Substitutions in a minibinder against a sortase

The target is a sortase from a Chloroflexota bacterium, possibly a single domain of it: MATRVRVPALGIDLPVMRQPGSYPACNVAMYLRDLKQPGQGGPTYLYAHARTGMFLPLLTRSQVNNGAGMIGMTVEVYTGDNRKFVYRINEVRRHALDLRAIFARGSESLWLQTSEGPKGTVPKLQVGASLVSSGTASHAVAHPVPRPVACG

The starting binder is: GYNYPVHLVIVEAKDVKELKKELEKEKKKIKSGLLVINLDVAKYADDHKKLDKIEETVKKVVKEKYGKEVEPVFPDSSEDGGGASQLMAIAKIN

Structure prediction before any mutation:
Amino acid sequence: MATRVRVPALGIDLPVMRQPGSYPACNVAMYLRDLKQPGQGGPTYLYAHARTGMFLPLLTRSQVNNGAGMIGMTVEVYTGDNRKFVYRINEVRRHALDLRAIFARGSESLWLQTSEGPKGTVPKLQVGASLVSSGTASHAVAHPVPRPVACG
Amino acid sequence: GYNYPVHLVIVEAKDVKELKKELEKEKKKIKSGLLVINLDVAKYADDHKKLDKIEETVKKVVKEKYGKEVEPVFPDSSEDGGGASQLMAIAKIN
């Protein structure tokens, strides 16, 4: 199961957990439980609020040249079995209304999702990435302590 | 990798009434695979009492139509960190 996500070029570094309760938390990214996890050959879907310290840098960068500057950036995902999965961003989908794009690929993929506006905004940003490599990680690096809070 | 063939059905709806109709239509077609439910709840974005009722109704409808337990979530995100615009529920149909 994913435990940490990093996008070094954007300064993103968050613990990842299953969403606590029915509503998204702050200070963490969350995975859709019923989809695939890193290394399982299908889409992994991580989402977080578009706030400072969370996924706001994805939204901000997506508004410049339709997010073309994010293509080629590295995304790192760690898992609870002490593995590191390295992805490269190769797709920026703005104004997405559903999950159809994440199932269009026949290979392992990673998707980072955030909103394109304040509460009640329907369109989402979906940033897609393909797996480049995987390996081991130290327990300390792969097991950040998630401190989810209600969003104020 | 973990390339598993999945018969994928995405059901999108703007309210629970439309969702019930679409799920009945899809039941006639799906034998096995992954059912993905996407429900627009934006008009109730910060009404957690209403959203909780919608979540319970989706659980009931999926159980009635497919015999499956689902754990709906509001995997929304926002600039201000509040509210919900979508409910998602995923079921594996065997």

Nothing here is measured in a laboratory: the structures are computed, and each effect is judged from the predicted interface.

Step 1. What follows from changing the binder's Leu8 to Glu, Pro75 to Val and Gly81 to Ser? Prediction: Together they are predicted to strengthen binding, and this variant becomes the incumbent, the design to build on and compare against. Glu8 rests against target Phe103, as leucine does. Val75 keeps proline's contact with target Tyr47 but leaves target Leu32, while Ser81 gives a loosely engaged loop position a contact with target Lys119. The gain cannot be assigned to any one substitution.

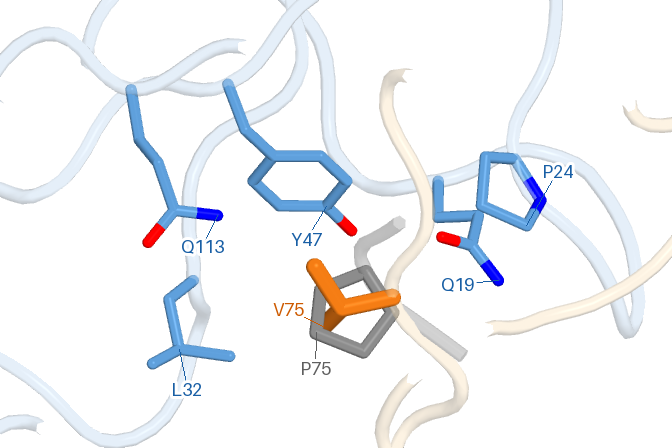
Pro75 to Val near target Leu32 and Tyr47, with the old side chain gray, the new one orange and target residues blue. Only one of the repeated predictions is pictured each time, with dashes for its possible hydrogen bonds; the description keeps to bonds found in a majority of the models.

Step 2. How does the binder fare with Glu8 to Asp, Glu71 to Asp and Ile90 to Pro? Prediction: Binding is predicted to weaken greatly, so the incumbent stays. The shorter Asp8 loses target Phe103, although Asp71 retains the salt bridges to target Arg18 and Arg33. Position 90 shifts from target Asp34 and Leu35 to Leu32, Arg33 and Asp34. Proline lacks a backbone NH and may also disturb its strand.

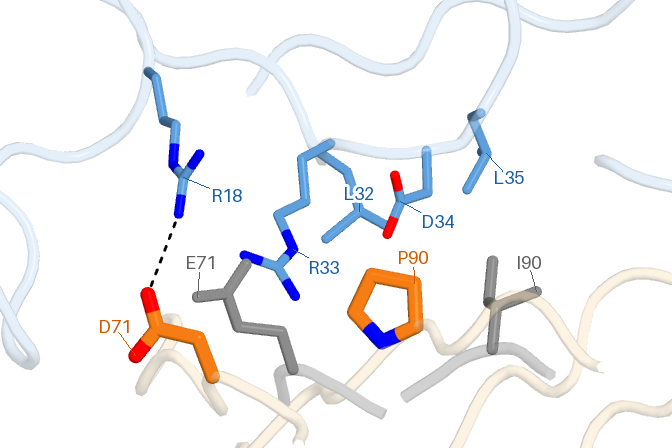
Glu71 to Asp and Ile90 to Pro, with target Arg18, Arg33, Asp34 and Leu35.

Step 3. What does Val73 to Gln do in the binder's third strand? Prediction: It is predicted to strengthen binding and is carried forward. Valine only lies against target Leu32. Glutamine keeps that contact, adds one with target Arg33, and hydrogen-bonds to target Tyr47 and the backbone of target Tyr31 and Arg33. Its longer side chain, tipped by an amide, appears to satisfy polar groups that valine cannot.

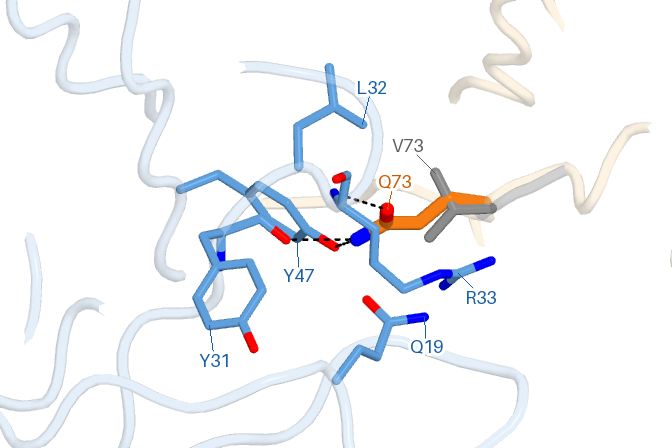
Val73 to Gln among target Tyr31, Leu32, Arg33 and Tyr47.

Step 4. What if the binder takes Glu71 to Tyr, Gln73 to Leu and Gly82 to Tyr? Prediction: Much weaker binding is predicted, and the set is dropped. Tyr71 forfeits the salt bridges to target Arg18 and Arg33, and Leu73 trades glutamine's hydrogen bonds for contact with target Gln19. In the loop, Tyr82 engages target Cys151 and Gly152, apparently without making up for the lost polar interactions.

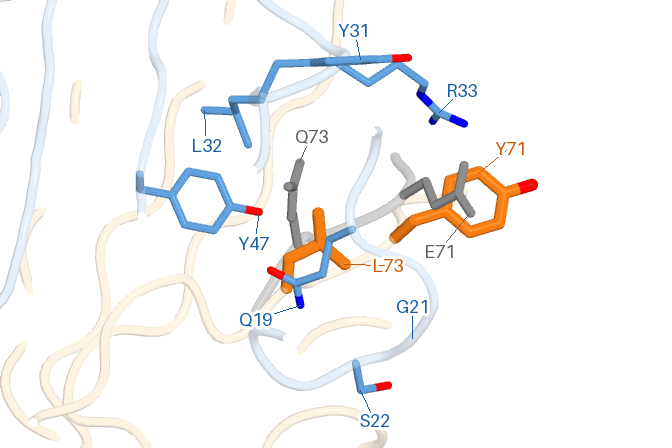
Gln73 to Leu and Glu71 to Tyr, with target Gln19, Arg33 and Tyr47.

Step 5. What is the effect of Glu71 to Trp alone, just before the binder's third strand? Prediction: This is predicted to weaken binding sharply and is discarded. Tryptophan still lies against target Arg33, but the salt bridges to it and to target Arg18 vanish. Neighboring binder Pro72 also loses its backbone hydrogen bond to target Arg33. These arginines seem to call for negative charge more than for bulk.

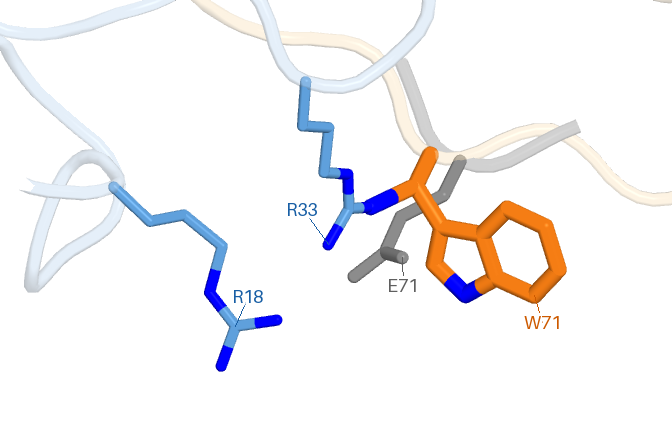
Glu71 to Trp beside target Arg18 and Arg33.

Step 6. How does Met88 to Ile, in the binder's fourth strand, turn out? Prediction: Binding is predicted to strengthen, giving a new incumbent. Both side chains touch target Leu32 and Leu99, so the direct contacts do not explain the gain. Isoleucine is stiffer and favors strands, which may steady this hydrophobic patch. Elsewhere, binder Gln73 adds a hydrogen bond to target Arg33, and binder Tyr4 meets target Pro43.

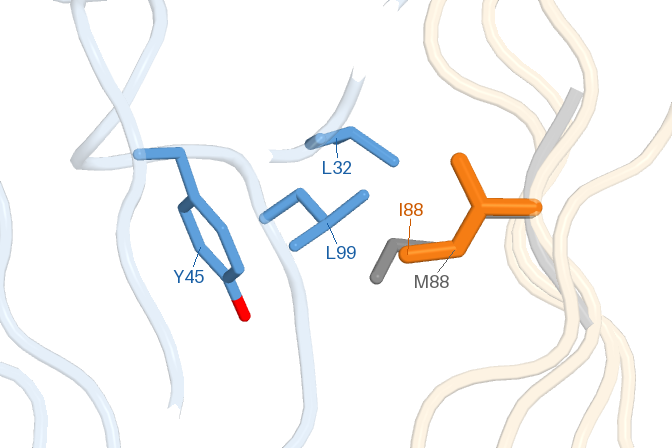
Met88 to Ile with target Leu32, Tyr45 and Leu99.

Step 7. What comes of Asp76 to Gly, in the loop after the binder's third strand? Prediction: The substitution is predicted to weaken binding and is not kept. Aspartate sits against target Pro24, which glycine only grazes, and binder Ser77 loses its hydrogen bond to target Gln113. Other loop contacts appear, but glycine's flexibility may make the bound shape costlier to hold.

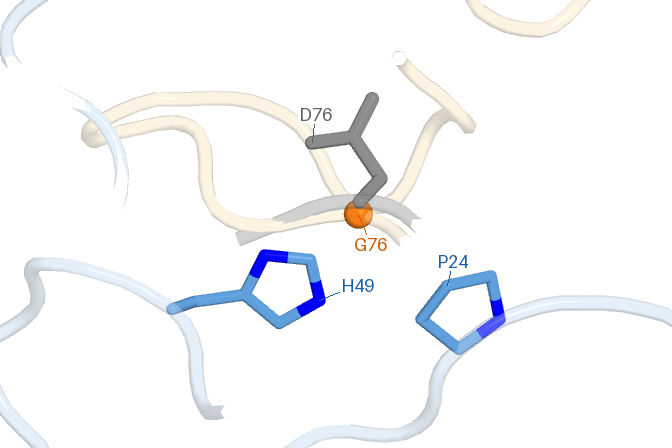
Asp76 to Gly near target Pro24 and His49.

Step 8. What about Val75 to Met in the binder's third strand? Prediction: Weaker binding is predicted, so valine stays. Methionine keeps target Tyr47 and also reaches target Tyr45, yet binder Asn38, Ala42 and Ala45 lose their respective contacts with target Leu99, Gly120 and Lys119. The longer side chain may gain locally while shifting how the rest of the binder sits.

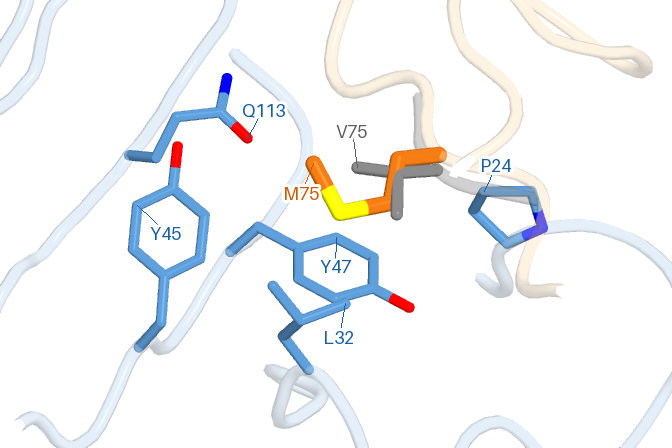
Val75 to Met with target Leu32, Tyr45 and Tyr47.

Step 9. How does the binder respond to Ile10 to Leu, Ser78 to Lys and Gly83 to Glu? Prediction: The combination is predicted to weaken binding greatly and is set aside. Leu10 still touches target Arg100 and Phe103 but loses the backbone hydrogen bond to that arginine. Lys78 and Glu83 both move against target Lys119, while binder Ser77 loses hydrogen bonds to target Ala50 and Gln113. Crowding of the loop is plausible, though no substitution is tested alone.

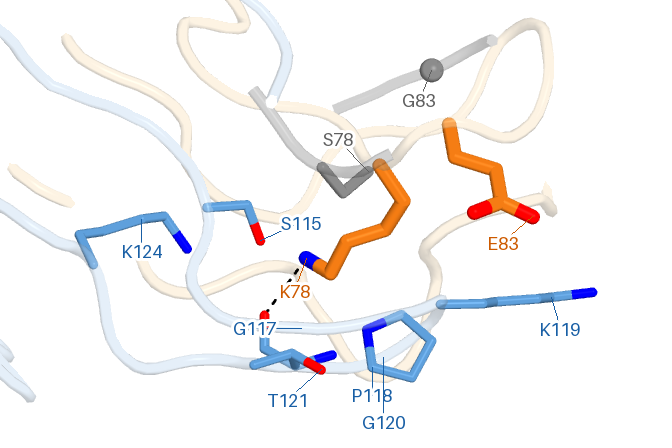
Ser78 to Lys and Gly83 to Glu, with target Gly117, Pro118 and Lys119.

Step 10. What happens with the binder's Asp52 to Leu, Glu79 to Lys and Asp80 to Leu? Prediction: Binding is predicted to be far weaker, and the incumbent stands. The variant cannot be placed reliably on the target, so its contacts are unknown. In the incumbent, Asp52 in the second helix hydrogen-bonds to target Tyr23, Glu79 pairs backbones with target Gly117, and Asp80 bonds to the backbone of target Lys119. Leucine cannot make side-chain hydrogen bonds, and the large shift in charge may also matter.

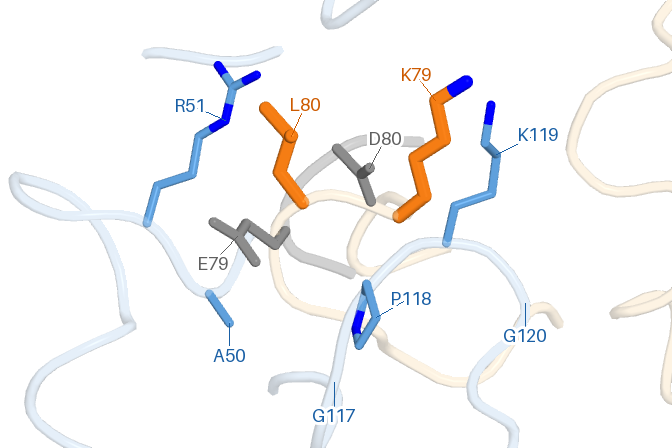
Glu79 to Lys and Asp80 to Leu, overlaid on the earlier design's pose near target Arg51, Gly117 and Lys119.

Step 11. Where do Gln73 to Val, Ser77 to Asp and Ser81 to Gly leave the binder? Prediction: They are predicted to weaken binding severely, and none is kept. Val73 gives up glutamine's hydrogen bonds, undoing step 3, which probably accounts for part of the loss. Asp77 retains bonds to target Ala50 and Gln113 but loses those to target Ser115, and Gly81 merely brushes target Lys119.

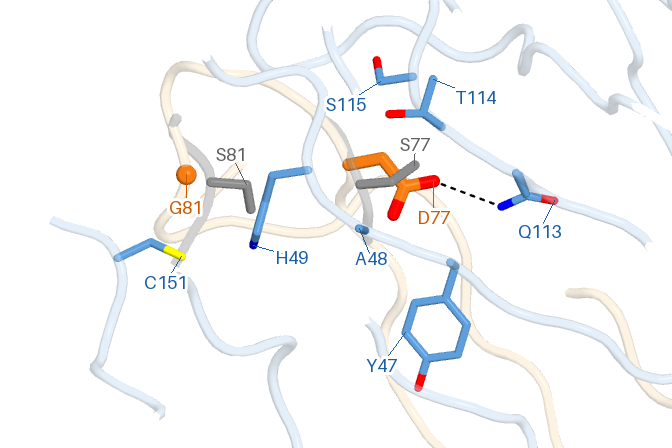
Ser77 to Asp and Ser81 to Gly, with target His49, Gln113 and Ser115.

Step 12. What results from Tyr2 to Trp, Ser78 to Asn and Asp80 to Asn in the binder's loops? Prediction: Predicted binding weakens, leaving the incumbent in place. Trp2 spreads over target Leu35, Lys36, Pro43 and Phe103 but loses the backbone hydrogen bond to that lysine. Asn78 adds hydrogen bonds to target Ser115 and the nearby loop, and Asn80 keeps the bond to target Lys119. However, binder Glu8 and Ile10 lose packing against target Phe103 and Arg100 respectively, so the new contacts may come at the first strand's expense.

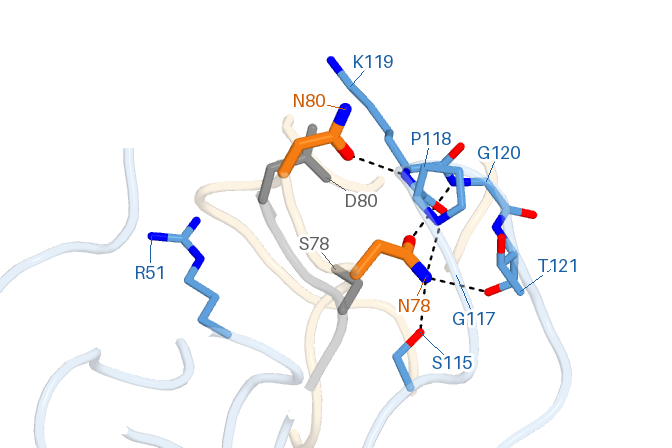
Ser78 to Asn and Asp80 to Asn, with target Ser115, Pro118, Lys119 and Thr121.

Step 13. How does Phe74 to Leu play out in the binder's third strand? Prediction: Binding is predicted to be essentially unchanged, and phenylalanine stays. Either residue rests on target Tyr23 and hydrogen-bonds through its backbone to target Gln19. An aromatic ring therefore seems unnecessary for this hydrophobic contact.

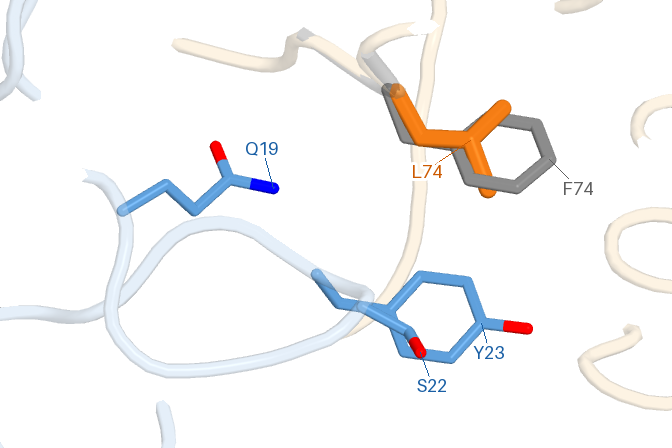
Phe74 to Leu beside target Gln19, Ser22 and Tyr23.

Step 14. What do Gln73 to Glu, Ser77 to Asp and Glu79 to Tyr do for the binder? Prediction: The set is predicted to weaken binding and is dropped. Glu73 gains a salt bridge to target Arg18 but loses the hydrogen bonds to target Tyr31 and Tyr47. Asp77 adds a salt bridge to target Lys124, and Tyr79 settles against target Ala50, Leu59 and Pro118. Losing glutamine's hydrogen-bond donor or enclosing a charge at position 77 may outweigh these gains, but the contacts do not settle it.

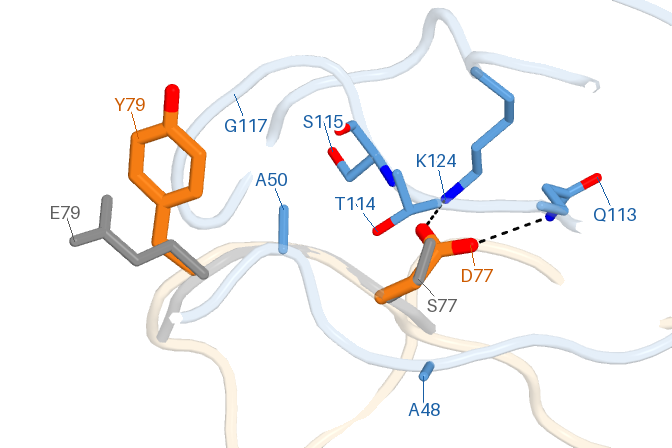
Ser77 to Asp and Glu79 to Tyr, with target Ala50, Gln113, Ser115 and Lys124.

Step 15. What is the outcome of Ser85 to Asp in the binder's fourth strand? Prediction: Predicted binding holds about level, so serine remains. A hydrogen bond to target Lys124 becomes a salt bridge, while binder Ala42 loses touch with target Gly120. The added attraction may be offset by the cost of stripping water from a charged group.

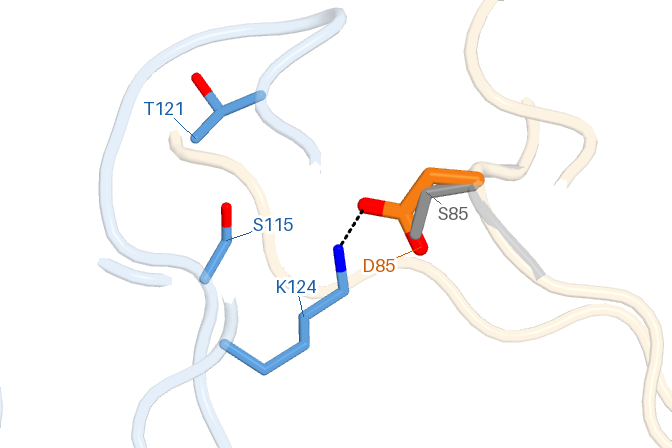
Ser85 to Asp near target Ser115, Thr121 and Lys124.

Step 16. What follows from Glu12 to Arg in the binder's first strand? Prediction: No appreciable change in binding is predicted, and glutamate is retained. Glu12 sits near the like charge of target Asp98 and hydrogen-bonds to the backbone of target Leu99. Arginine removes that repulsion and bonds to the backbone of target Leu97 instead. Contacts elsewhere are both gained and lost, so the effects may cancel.

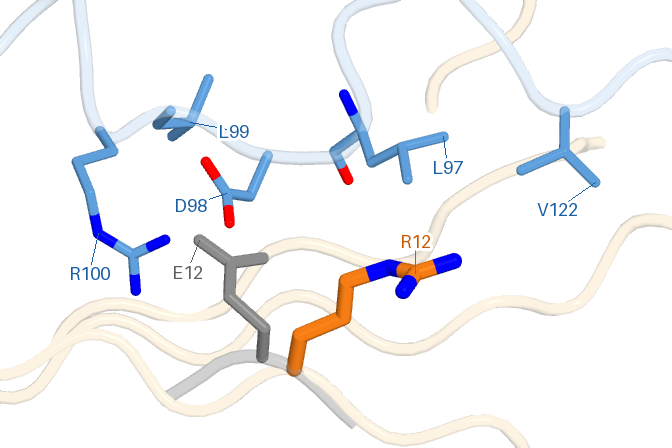
Glu12 to Arg with target Leu97, Asp98 and Leu99.

Step 17. How does the binder do with Glu12 to His, Ser81 to Leu and Gly82 to Leu? Prediction: These are predicted to weaken binding and are not adopted. His12 has no stable partner in place of target Asp98 and Leu99, and nearby binder Ile10 loses target Phe103. Leu81 keeps target Lys119, and Leu82 reaches target Ala150 and Cys151. A loosened first strand may be responsible, though the loop substitutions could contribute.

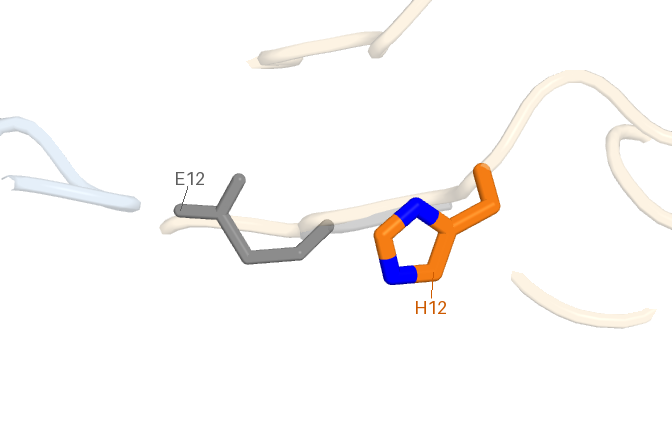
Glu12 to His, with the old binder overlaid on the new pose and no target residue close enough to draw.

Step 18. What does Gly83 to Pro do in the loop before the binder's fourth strand? Prediction: Binding is predicted to weaken, so glycine stays. Neither residue does more than skim the target near its Tyr23. Binder Ser78 and Ser81, however, lose contact with target Pro118 and Lys119 respectively, while binder Asp46 and Glu79 gain contacts. Proline's restricted backbone probably reshapes the loop.

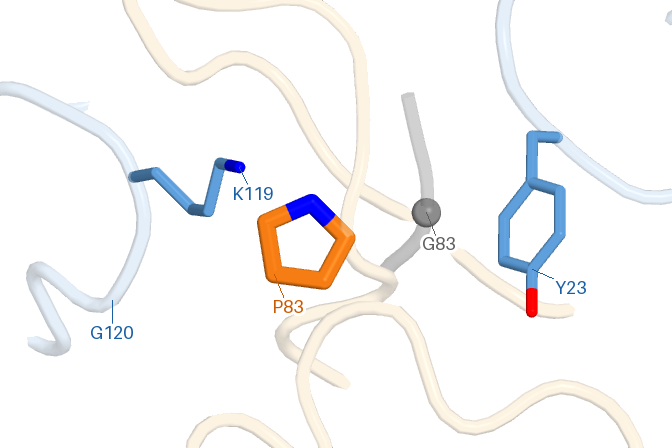
Gly83 to Pro with target Tyr23, Lys119 and Gly120.

The best design overall is the incumbent from step 6, which is predicted to bind far more strongly than the starting binder. It carries Leu8 to Glu, Val73 to Gln, Pro75 to Val, Gly81 to Ser and Met88 to Ile.

Its sequence is: GYNYPVHEVIVEAKDVKELKKELEKEKKKIKSGLLVINLDVAKYADDHKKLDKIEETVKKVVKEKYGKEVEPQFVDSSEDSGGASQLIAIAKIN

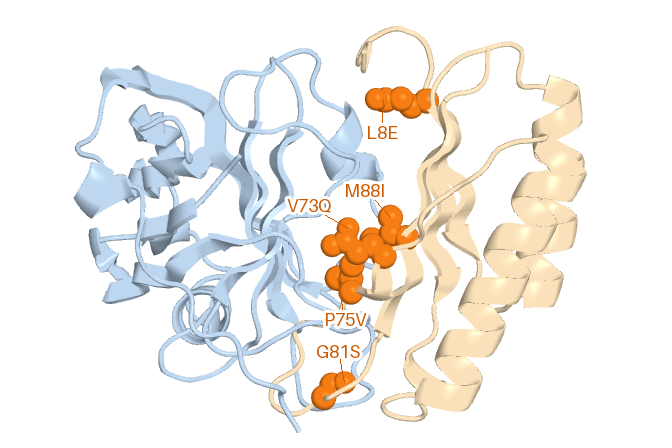
The final complex, with the target pale blue, the binder pale orange and side chains that differ from the start as orange spheres.

For this target, the predictions favor an acidic residue at binder position 71, facing target Arg18 and Arg33, and glutamine at 73, hydrogen-bonding to target Tyr47 and the backbone of target Tyr31 and Arg33. Nearby they prefer branched hydrophobic side chains to methionine: valine at 75 on target Tyr47, and isoleucine at 88 on target Leu32 and Leu99. Phenylalanine or leucine at 74 covers target Tyr23, and the best design keeps Ile10 against target Arg100 and Phe103.

In the binder's loop, the predictions favor keeping Asp76, Gly83 and the small or acidic residues from Ser77 to Ser81, which follow the target from Gln113 to Lys119, although positions 77 to 81 are changed only in combinations. They argue against aromatics at 71, glycine at 76, proline at 83, and combinations that remove Gln73 or add bulk to this loop. A new salt bridge at 85 or a reversed charge at 12 is tolerated but brings no predicted gain in binding.